# Mutating an antibody Fv against an Lrp/AsnC ligand binding domain-containing protein

Target, Lrp/AsnC ligand binding domain-containing protein: MESLEAYILVNTESGKLWKVAEEALKIPGVKMAHAVTGEYDVIAYAEFPSIQDLERIIRVFQLIEGVVRTHTSIAIPTRLSEEH

Starting Fv, with the heavy chain (HC) and light chain (LC) each numbered sequentially: VH: QVQLVESGGGVVRPGRSLRLSCAASGFTVSDYLMNWVRQAPGKGLEWVAYISAKEDETYYRDSVKGRFTISRDDSKNTLYLQMNSLRTEDTAVYYCAREDLDYSDDGIFLAGMDVWGLGTTVTVSS VL: DIVMTQSPLSLSVTPGEPASISCRSSQSLLIYRGLSDLDWYLQKPGHSPQLLIYLASKRASGVPDRFSGSGSGTEYTLKISRVEAEDVGVYYCMQDRQWPFTFGQGTKLEIK

Folding the sequences together gives this model.
């Protein structure tokens, strides 16, 4: 089974974006997390086998100190030609 | 000290409403995942409702969906369960419970319902 | 819904002896990396439930090391290596793998 992918876009409390990015990397399934400029403060990328696993990742994010809000986008793979 | 105290239980006739309160001390309710769990007399535990931390995502068991509403008031640090159209099968002790994280070297995990209230009794009878 | 089935439904144990409680789920509770969304709770007589074990095998804070959890997939076990009088009560397994969250029927532990 192929893994599913999602981007988790996070708004944080003032001064917390670096800590939240660091903590996000400790969540099983999160592969990358960056403090960013713009509308959001942290963007994380996760790989997981099922929607239930994504729901778990989001529940953990919501408990991390400094997280104000999360928005999740499930990735639709970009393909020019699908041979798998 | 971390504590949850429920109130608002009572004896009511079927079809009436009650609002349960769960006052938290020692922590901020909106920082945690919160649940209502009930126990009918002489019976086991039954999960009722859930509200996410920081966001107002809610989930309910099917038998209460559309009748019960879980909510919180951050200014009062209090969780609520609004129970409408009560039925005799809703008779139970109602507990609120919080869920926290486990921080470990292996990662960050959900740690189950680590704090429970004392319970408040709801009796629905004619 | 995921149905949680405990066995036995009651136990009578001599103090100092081991006890074992089984919990079976109607669907796998595995999450990725081999963890399981299975918790154990104890409700002592006249008290609220208290968390014993989470993620099938991790002891909650303050829980004595005579309590241990194991299992994977659909079958889980709670063990008490040496039962003490304070362990009397009803033990529940619970899954939070998917909505709705569900409990087992409970296992009443008594002292002989």
């Amino acid at each position: 089974m192929e893994s599913l992918e999602a981007y988790i876009l996070v708004n944080t409390e003032s001064g917390k974006l670096w800590k939240v990015a660091e903590e996000a990397l400790k969540i099983p399934g999160v592969k990358m997390a960056h403090a960013v400029t713009g509308e959001y403060d942290v963007i994380a990328y996760a790989e997981f086998p099922s929607i239930q696993d994504l729901e778990r990742i989001i529940r953990v994010f919501q408990l991390i100190e400094g997280v104000v809000r999360t928005h999740t986008s499930i990735a639709i793979p970009t393909r020019l030609s699908e041979e798998h | 000290q971390v504590q949850l105290v429920e109130s608002g239980g009572g004896v009511v006739r079927p079809g009436r409403s009650l609002r349960l309160s769960c006052a938290a001390s020692g922590f901020t309710v909106s920082d945690y995942l919160m649940n209502w769990v009930r126990q009918a007399p002489g019976k086991g535990l039954e999960w009722v409702a859930y509200i996410s931390a920081k966001e107002d995502e809610t989930y309910y068991r099917d038998s209460v969906k559309g009748r019960f509403t879980i909510s919180r008031d951050d200014s009062k640090n209090t969780l609520y369960l609004q129970m409408n159209s009560l039925r005799t099968e809703d008779t139970a002790v109602y507990y609120c419970a919080r869920e926290d994280l486990d921080y470990s070297d292996d990662g960050i995990f959900l740690a189950g319902m680590d704090v429970w209230g004392l319970g408040t009794t709801v009796t629905v009878s004619s | 819904d995921i149905v949680m089935t405990q066995s036995p439904l009651s136990l009578s144990v001599t103090p100092g002896e081991p006890a074992s409680i089984s919990c079976r789920s109607s669907q796998s509770l595995l999450i990725y990396r081999g963890l399981s969304d299975l918790d154990w709770y104890l409700q002592k007589p006249g008290h609220s439930p208290q968390l014993l074990i989470y993620l099938a095998s991790k002891r909650a804070s303050g829980v004595p090391d005579r309590f241990s959890g194991s299992g994977s997939g659909t079958e889980y076990t709670l063990k008490i290596s040496r039962v003490e009088a304070e362990d009397v009560g009803v033990y529940y397994c619970m899954q939070d793998r998917q909505w709705p969250f569900t409990f087992g029927q409970g296992t009443k532990l008594e002292i002989k």

All structures and outcomes here are computed predictions, not measurements from an assay.

## Step 1: HC F109→W

HC F109→W, in CDR-H3, leaves predicted binding essentially unchanged. Either ring rests against target P28, so the larger indole appears to add little. LC Y32 gains a hydrogen bond to the backbone of target E47, without evident benefit. The starting design remains the parent, the best design so far.

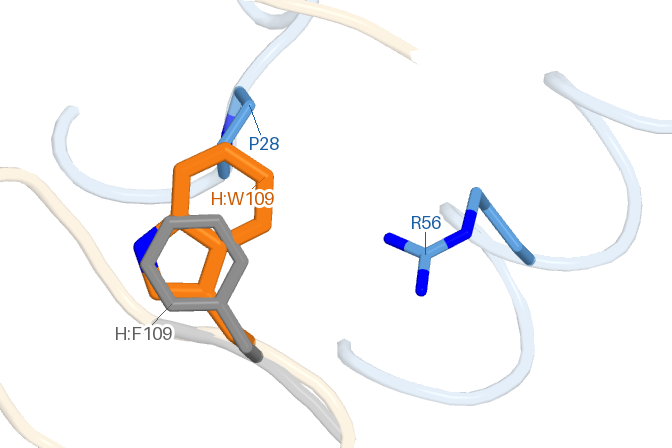
HC F109→W beside target P28 and R56, with the old side chain in gray, the new one in orange and target residues in blue. Throughout, dashed lines are the polar contacts of just the one model drawn; the description keeps to bonds found in a majority of the models.

## Step 2: HC A53→H and HC Y103→L

With HC A53→H in CDR-H2 and HC Y103→L in CDR-H3, the modelled interaction gets much weaker. In the parent, HC A53 sits against target Q62, while HC Y103 only grazes target E23, L63 and I64. The variant cannot be placed reliably, so its contacts are unknown. Histidine may be too large for the alanine's space, but either mutation could be responsible. Neither is kept.

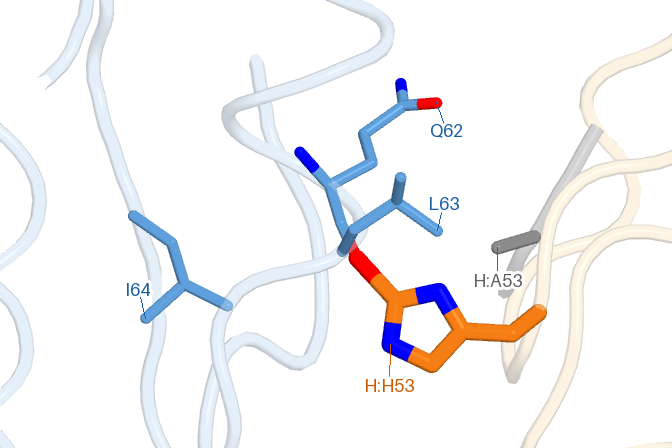
HC A53→H with target Q62, L63 and I64.

## Step 3: HC S52→T and HC L101→R

Pairing HC S52→T in CDR-H2 with HC L101→R in CDR-H3 sharply reduces predicted binding. The parent's serine lightly touches target Q62, and its leucine covers the hydrophobic target residues V60 and L63. No dependable pose emerges for the variant. Burying a charge on that patch is a plausible cost, though the threonine may contribute. The parent stands.

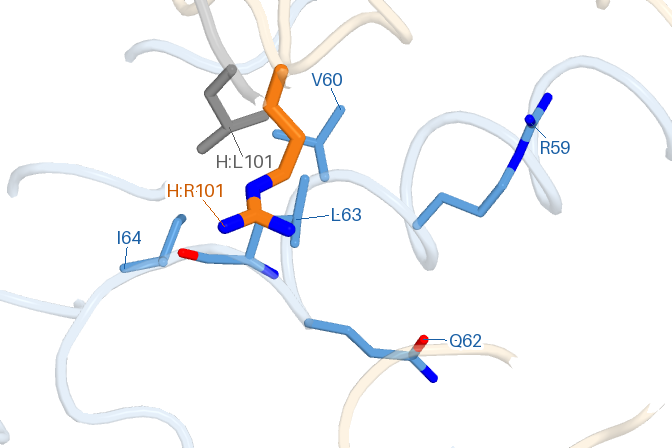
HC L101→R laid onto the parent's pose, with target R59, V60, Q62, L63 and I64.

## Step 4: HC L101→W and LC R97→H

HC L101→W and the CDR-L3 mutation LC R97→H give a far weaker modelled interaction and are discarded. They replace the leucine on target V60 and L63 and an arginine that forms a salt bridge with target D53. The new binding arrangement is uncertain. Tryptophan is hydrophobic but may be too bulky here, and a mostly neutral histidine is unlikely to preserve the salt bridge.

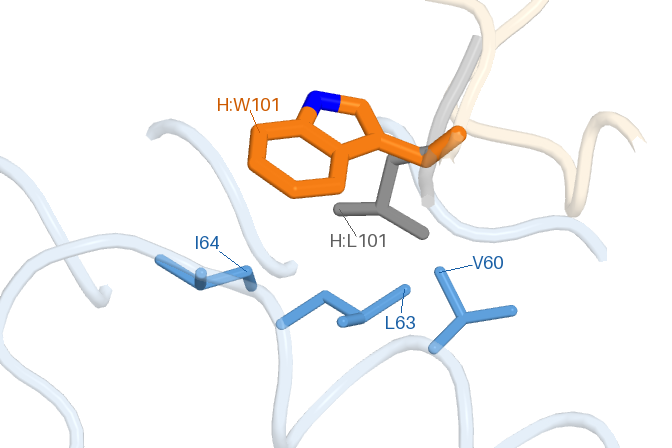
HC L101→W near target V60, L63 and I64.

## Step 5: HC D114→A and LC Y32→L

Combining HC D114→A in CDR-H3 with LC Y32→L in CDR-L1 improves predicted binding. The leucine keeps the tyrosine's packing against target loop residues P28 and P49 and gives up target G29. HC position 114 has no lasting contact with the target before or after. An aliphatic side chain suits nonpolar proline rings, but the contacts do not explain the gain or show which mutation supplies it. Both enter the new parent.

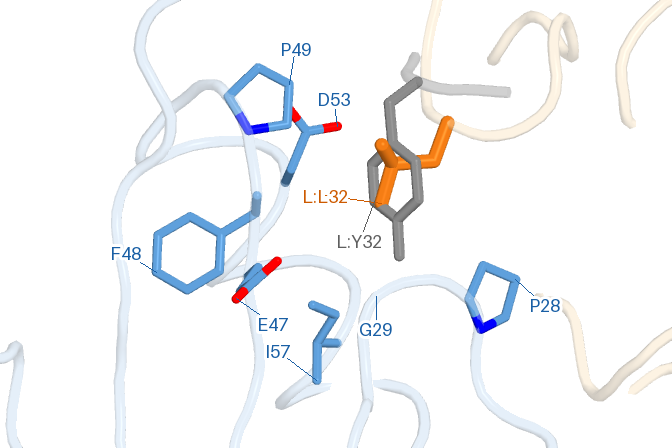
LC Y32→L among target residues including P28, G29 and P49.

## Step 6: HC E55→P and HC E99→N

After HC E55→P in CDR-H2 and HC E99→N in CDR-H3, the modelled interaction is weaker. Proline still leans on target R69 but loses the glutamate's hydrogen bond to the backbone of target T70, in a strand. HC N99 retains a faint contact with target L63 and loses the one with R59.

Nearby, HC K54 gains hydrogen bonds to target T70, HC A53 trades packing on target Q62 for a backbone hydrogen bond, and HC L110 leaves target V60. Removing two acids near target arginines may cost more than the new bonds return. The pair is dropped.

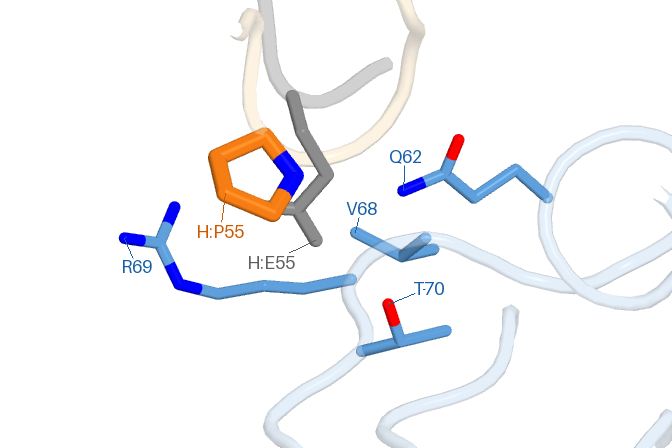
HC E55→P with target Q62, V68, R69 and T70.

## Step 7: HC L110→D and LC I31→M

HC L110→D in CDR-H3, together with LC I31→M in CDR-L1, reduces predicted binding. The parent's leucine lies across target helix residues R56, R59 and V60. Aspartate forms salt bridges with both arginines but gives up that packing. Methionine meets target R56 as isoleucine does, and LC R97 adds contact with target Q52.

Arginine has a nonpolar stem as well as a charged tip, and covering these stems and the valine may be worth more than pairing the charges. The methionine's share is unresolved, and the parent is retained.

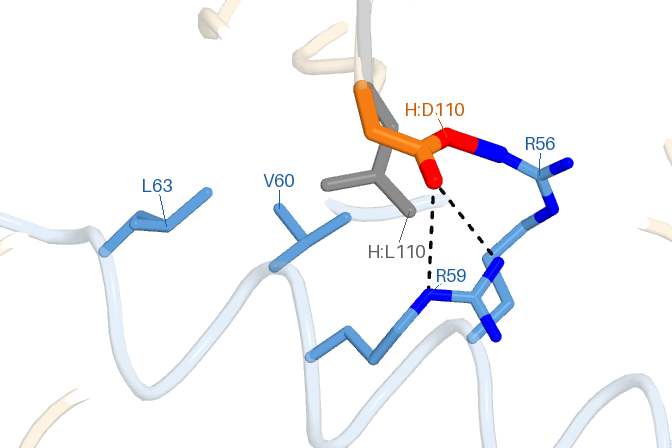
HC L110→D alongside target R56, R59, V60 and L63.

## Step 8: HC Y103→R and LC F101→D

With HC Y103→R in CDR-H3 and LC F101→D in CDR-L3, the modelled interaction gets stronger. Arginine turns the tyrosine's glancing contacts into a salt bridge with target E23. LC F101 only brushes target R59, and its replacement has no stable target contact.

Around it, HC E99 and LC D96 both gain salt bridges with target R59, while the backbone hydrogen bond from LC D96 moves from target R59 to R56. Removing the phenyl ring may let target R59 settle between the acids, though the two mutations' effects cannot be separated. Both are carried forward.

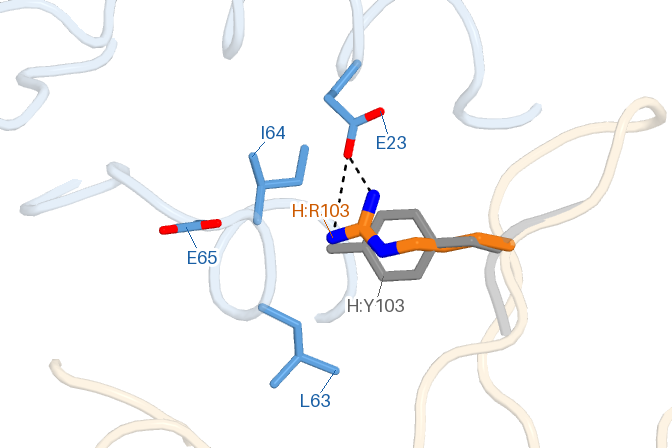
HC Y103→R with target E23, L63, I64 and E65.

## Step 9: HC D31→V and HC I108→Q

HC D31→V in CDR-H1 and HC I108→Q in CDR-H3 weaken the modelled interaction. HC position 31 skims target L63 either way. Glutamine preserves the isoleucine's packing and backbone-to-backbone hydrogen bond with target K26, but exchanges packing on target E23 and V60 for a hydrogen bond to E23.

HC R103 loses its salt bridge with target E23 and bonds to the backbone of target L63 instead, while HC K54 gains packing on target Q62. The glutamine may both uncover nonpolar surface and compete for the arginine's partner. Neither mutation is kept.

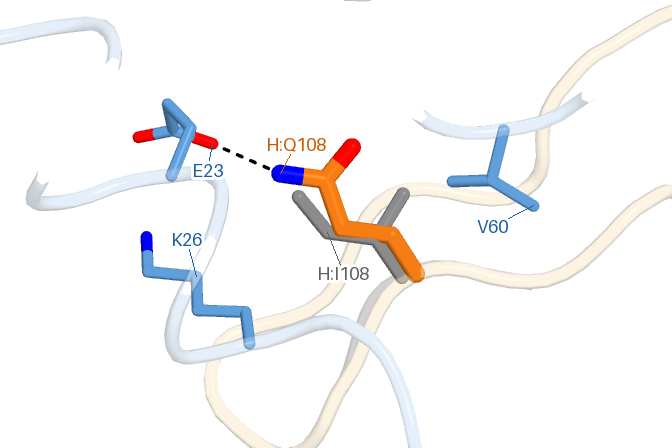
HC I108→Q beside target E23, K26 and V60.

## Step 10: HC L33→H

HC L33→H, in CDR-H1, greatly improves predicted binding. Histidine keeps the leucine's packing on target R59 and L63, extends it to Q62 and hydrogen-bonds to the backbone of R59. Its neighbours also gain hydrogen bonds: HC Y50 to target R59, and HC E55 and E57 to target Q62. HC L101 loses contact with target V60.

Because this mutation comes alone, the gain is its own. The imidazole probably suits this partly polar helix face because it can pack and hydrogen-bond at once. The variant becomes the parent.

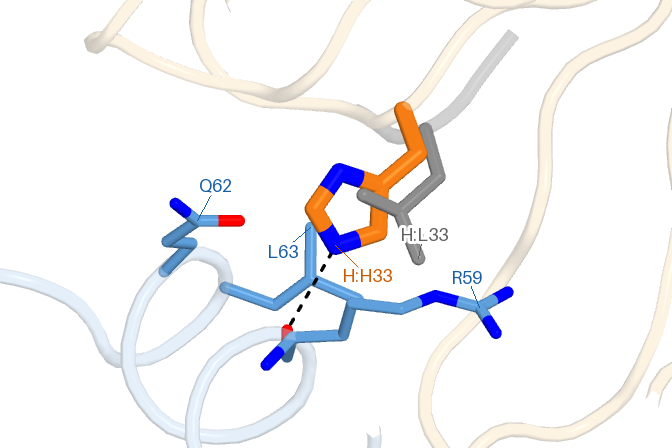
HC L33→H with target R59, Q62 and L63.

## Step 11: HC L101→I and HC L110→F

Two CDR-H3 mutations, HC L101→I and HC L110→F, lower predicted binding. Isoleucine keeps the contact with target L63. Phenylalanine retains target R56, R59 and V60 and also reaches L63, while HC I108 loses its packing on target E23. Both replacements are hydrophobic, so shape is the likelier problem: a shifted branch or a larger ring may disturb the loop. The parent keeps both leucines.

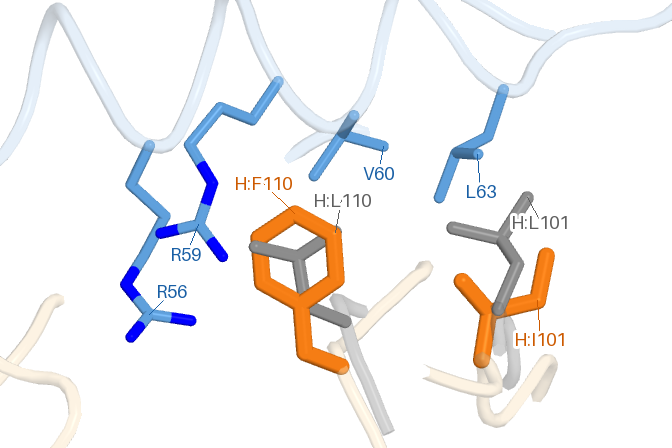
HC L110→F and HC L101→I with target R56, R59, V60 and L63.

## Step 12: LC R97→H and LC W99→R

LC R97→H and LC W99→R, both in CDR-L3, make no clear difference to predicted binding. Histidine rests on target Q52, giving up the arginine's hydrogen bond to target S50 and salt bridge with target D53. LC position 99 goes from grazing target E55 to holding a positive charge near target R59.

HC Y50 loses its hydrogen bond to target R59, but HC L101 regains target V60, and LC L32 adds packing and a backbone hydrogen bond to target D53. These changes may offset each other. The result hints that HC L101→W is the larger problem in step 4, although the parents differ. The pair is not adopted.

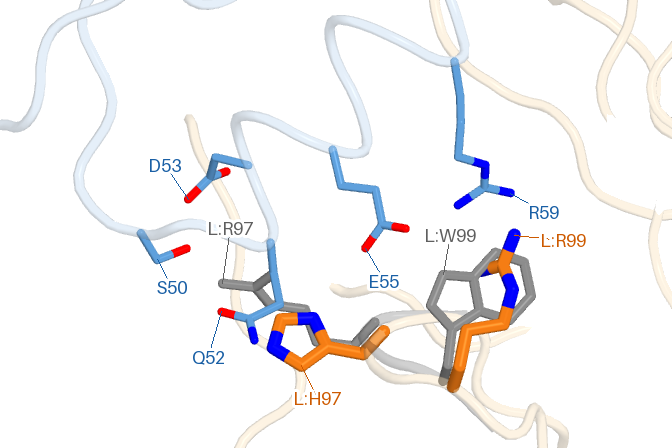
LC R97→H and LC W99→R with target S50, Q52, D53, E55 and R59.

## Step 13: HC S30→G

With HC S30→G in CDR-H1, the modelled interaction holds about steady. Neither residue makes a persistent target contact, which fits a position outside the interface. The serine stays.

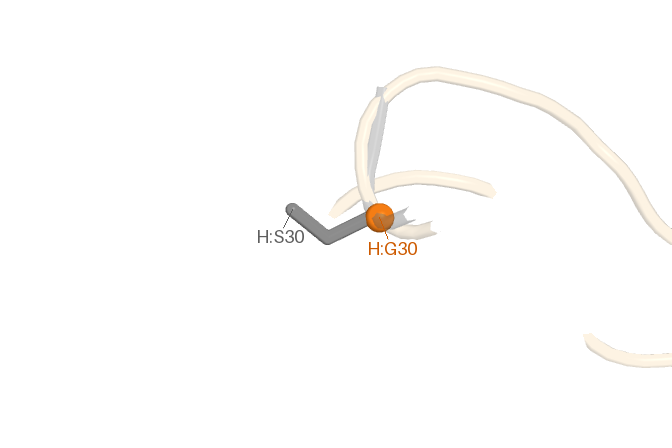
HC S30→G, with no target residue close enough to be drawn.

## Step 14: LC R33→G

LC R33→G, in CDR-L1, leaves predicted binding about the same. The arginine's packing on target P28 shrinks to a light touch. Meanwhile, LC L32 gains contact with target F48 and D53, and LC W99 with target R59. The side chain seems dispensable, perhaps because other residues compensate. The parent is unchanged.

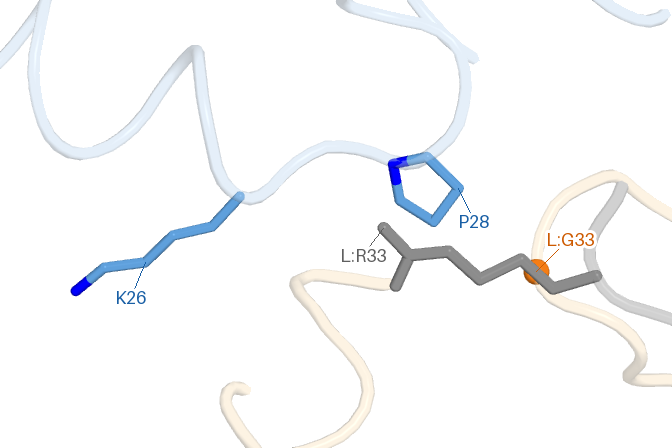
LC R33→G near target K26 and P28.

## Step 15: HC S52→Y and LC L32→K

HC S52→Y in CDR-H2 plus LC L32→K in CDR-L1 makes the modelled interaction weaker. Where serine scarcely reaches target Q62, tyrosine packs on target R59 and Q62 and hydrogen-bonds to target E55. HC L101 also regains target V60. However, HC E55 loses its packing on target R69 and a hydrogen bond to target T70, and HC E57 loses its bond to target Q62.

The lysine keeps only a faint contact with target P28 and none with P49. Crowding in CDR-H2, a charge beside the prolines, or both could explain the decline. Neither mutation is kept.

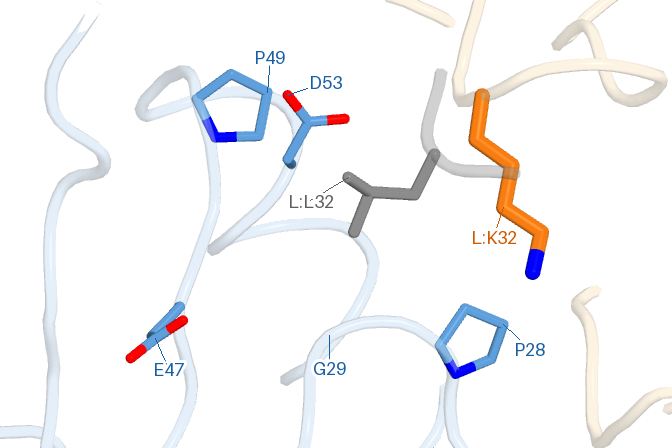
LC L32→K with target P28, G29, E47, P49 and D53.

## Final design

The best design is the step 10 variant, with a confidently modelled interface and far better predicted binding than the start. It carries HC L33→H, HC Y103→R, HC D114→A, LC Y32→L and LC F101→D.

Final sequence: VH: QVQLVESGGGVVRPGRSLRLSCAASGFTVSDYHMNWVRQAPGKGLEWVAYISAKEDETYYRDSVKGRFTISRDDSKNTLYLQMNSLRTEDTAVYYCAREDLDRSDDGIFLAGMAVWGLGTTVTVSS VL: DIVMTQSPLSLSVTPGEPASISCRSSQSLLILRGLSDLDWYLQKPGHSPQLLIYLASKRASGVPDRFSGSGSGTEYTLKISRVEAEDVGVYYCMQDRQWPDTFGQGTKLEIK

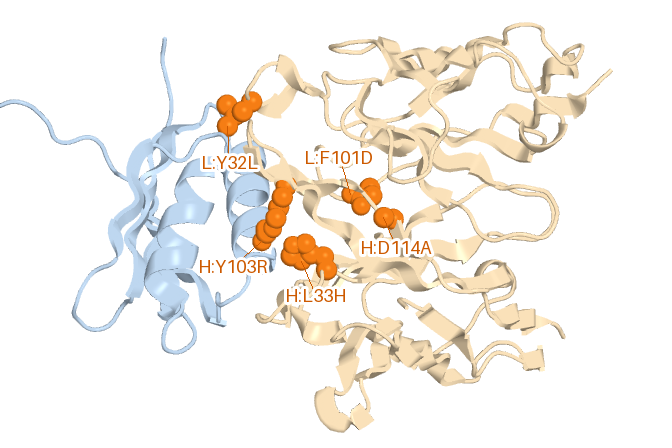
The whole final complex, with the target in pale blue, the binder in pale orange and side chains that differ from the start as orange spheres.

## What this target wants from a binder

The predictions favor mixed polar and nonpolar contact along the target helix from R56 to L63. The clearest preference is histidine at HC 33, which packs and hydrogen-bonds, supported by hydrogen bonds from HC Y50, K54, E55 and E57. Medium aliphatic side chains at HC 101, 108 and 110 cover target V60, L63 and neighbouring side chains, and leucine at LC 32 covers target P28 and P49.

Around that packing, the favored design pairs opposite charges: HC E99 and LC D96 with target R59, LC D37 with target R56, and HC R103 with target E23. HC 30, HC 109 and LC 33 tolerate the replacements tried.

The predictions disfavor charged or polar residues at the aliphatic positions, extra bulk at HC 52, 53, 101 or 110, and removal of the acids at HC 55 and 99. These cautions all come from paired mutations, so each is tentative. Several of those variants gain a salt bridge or hydrogen bond and still lose predicted binding, so a new contact has to be weighed against those it displaces.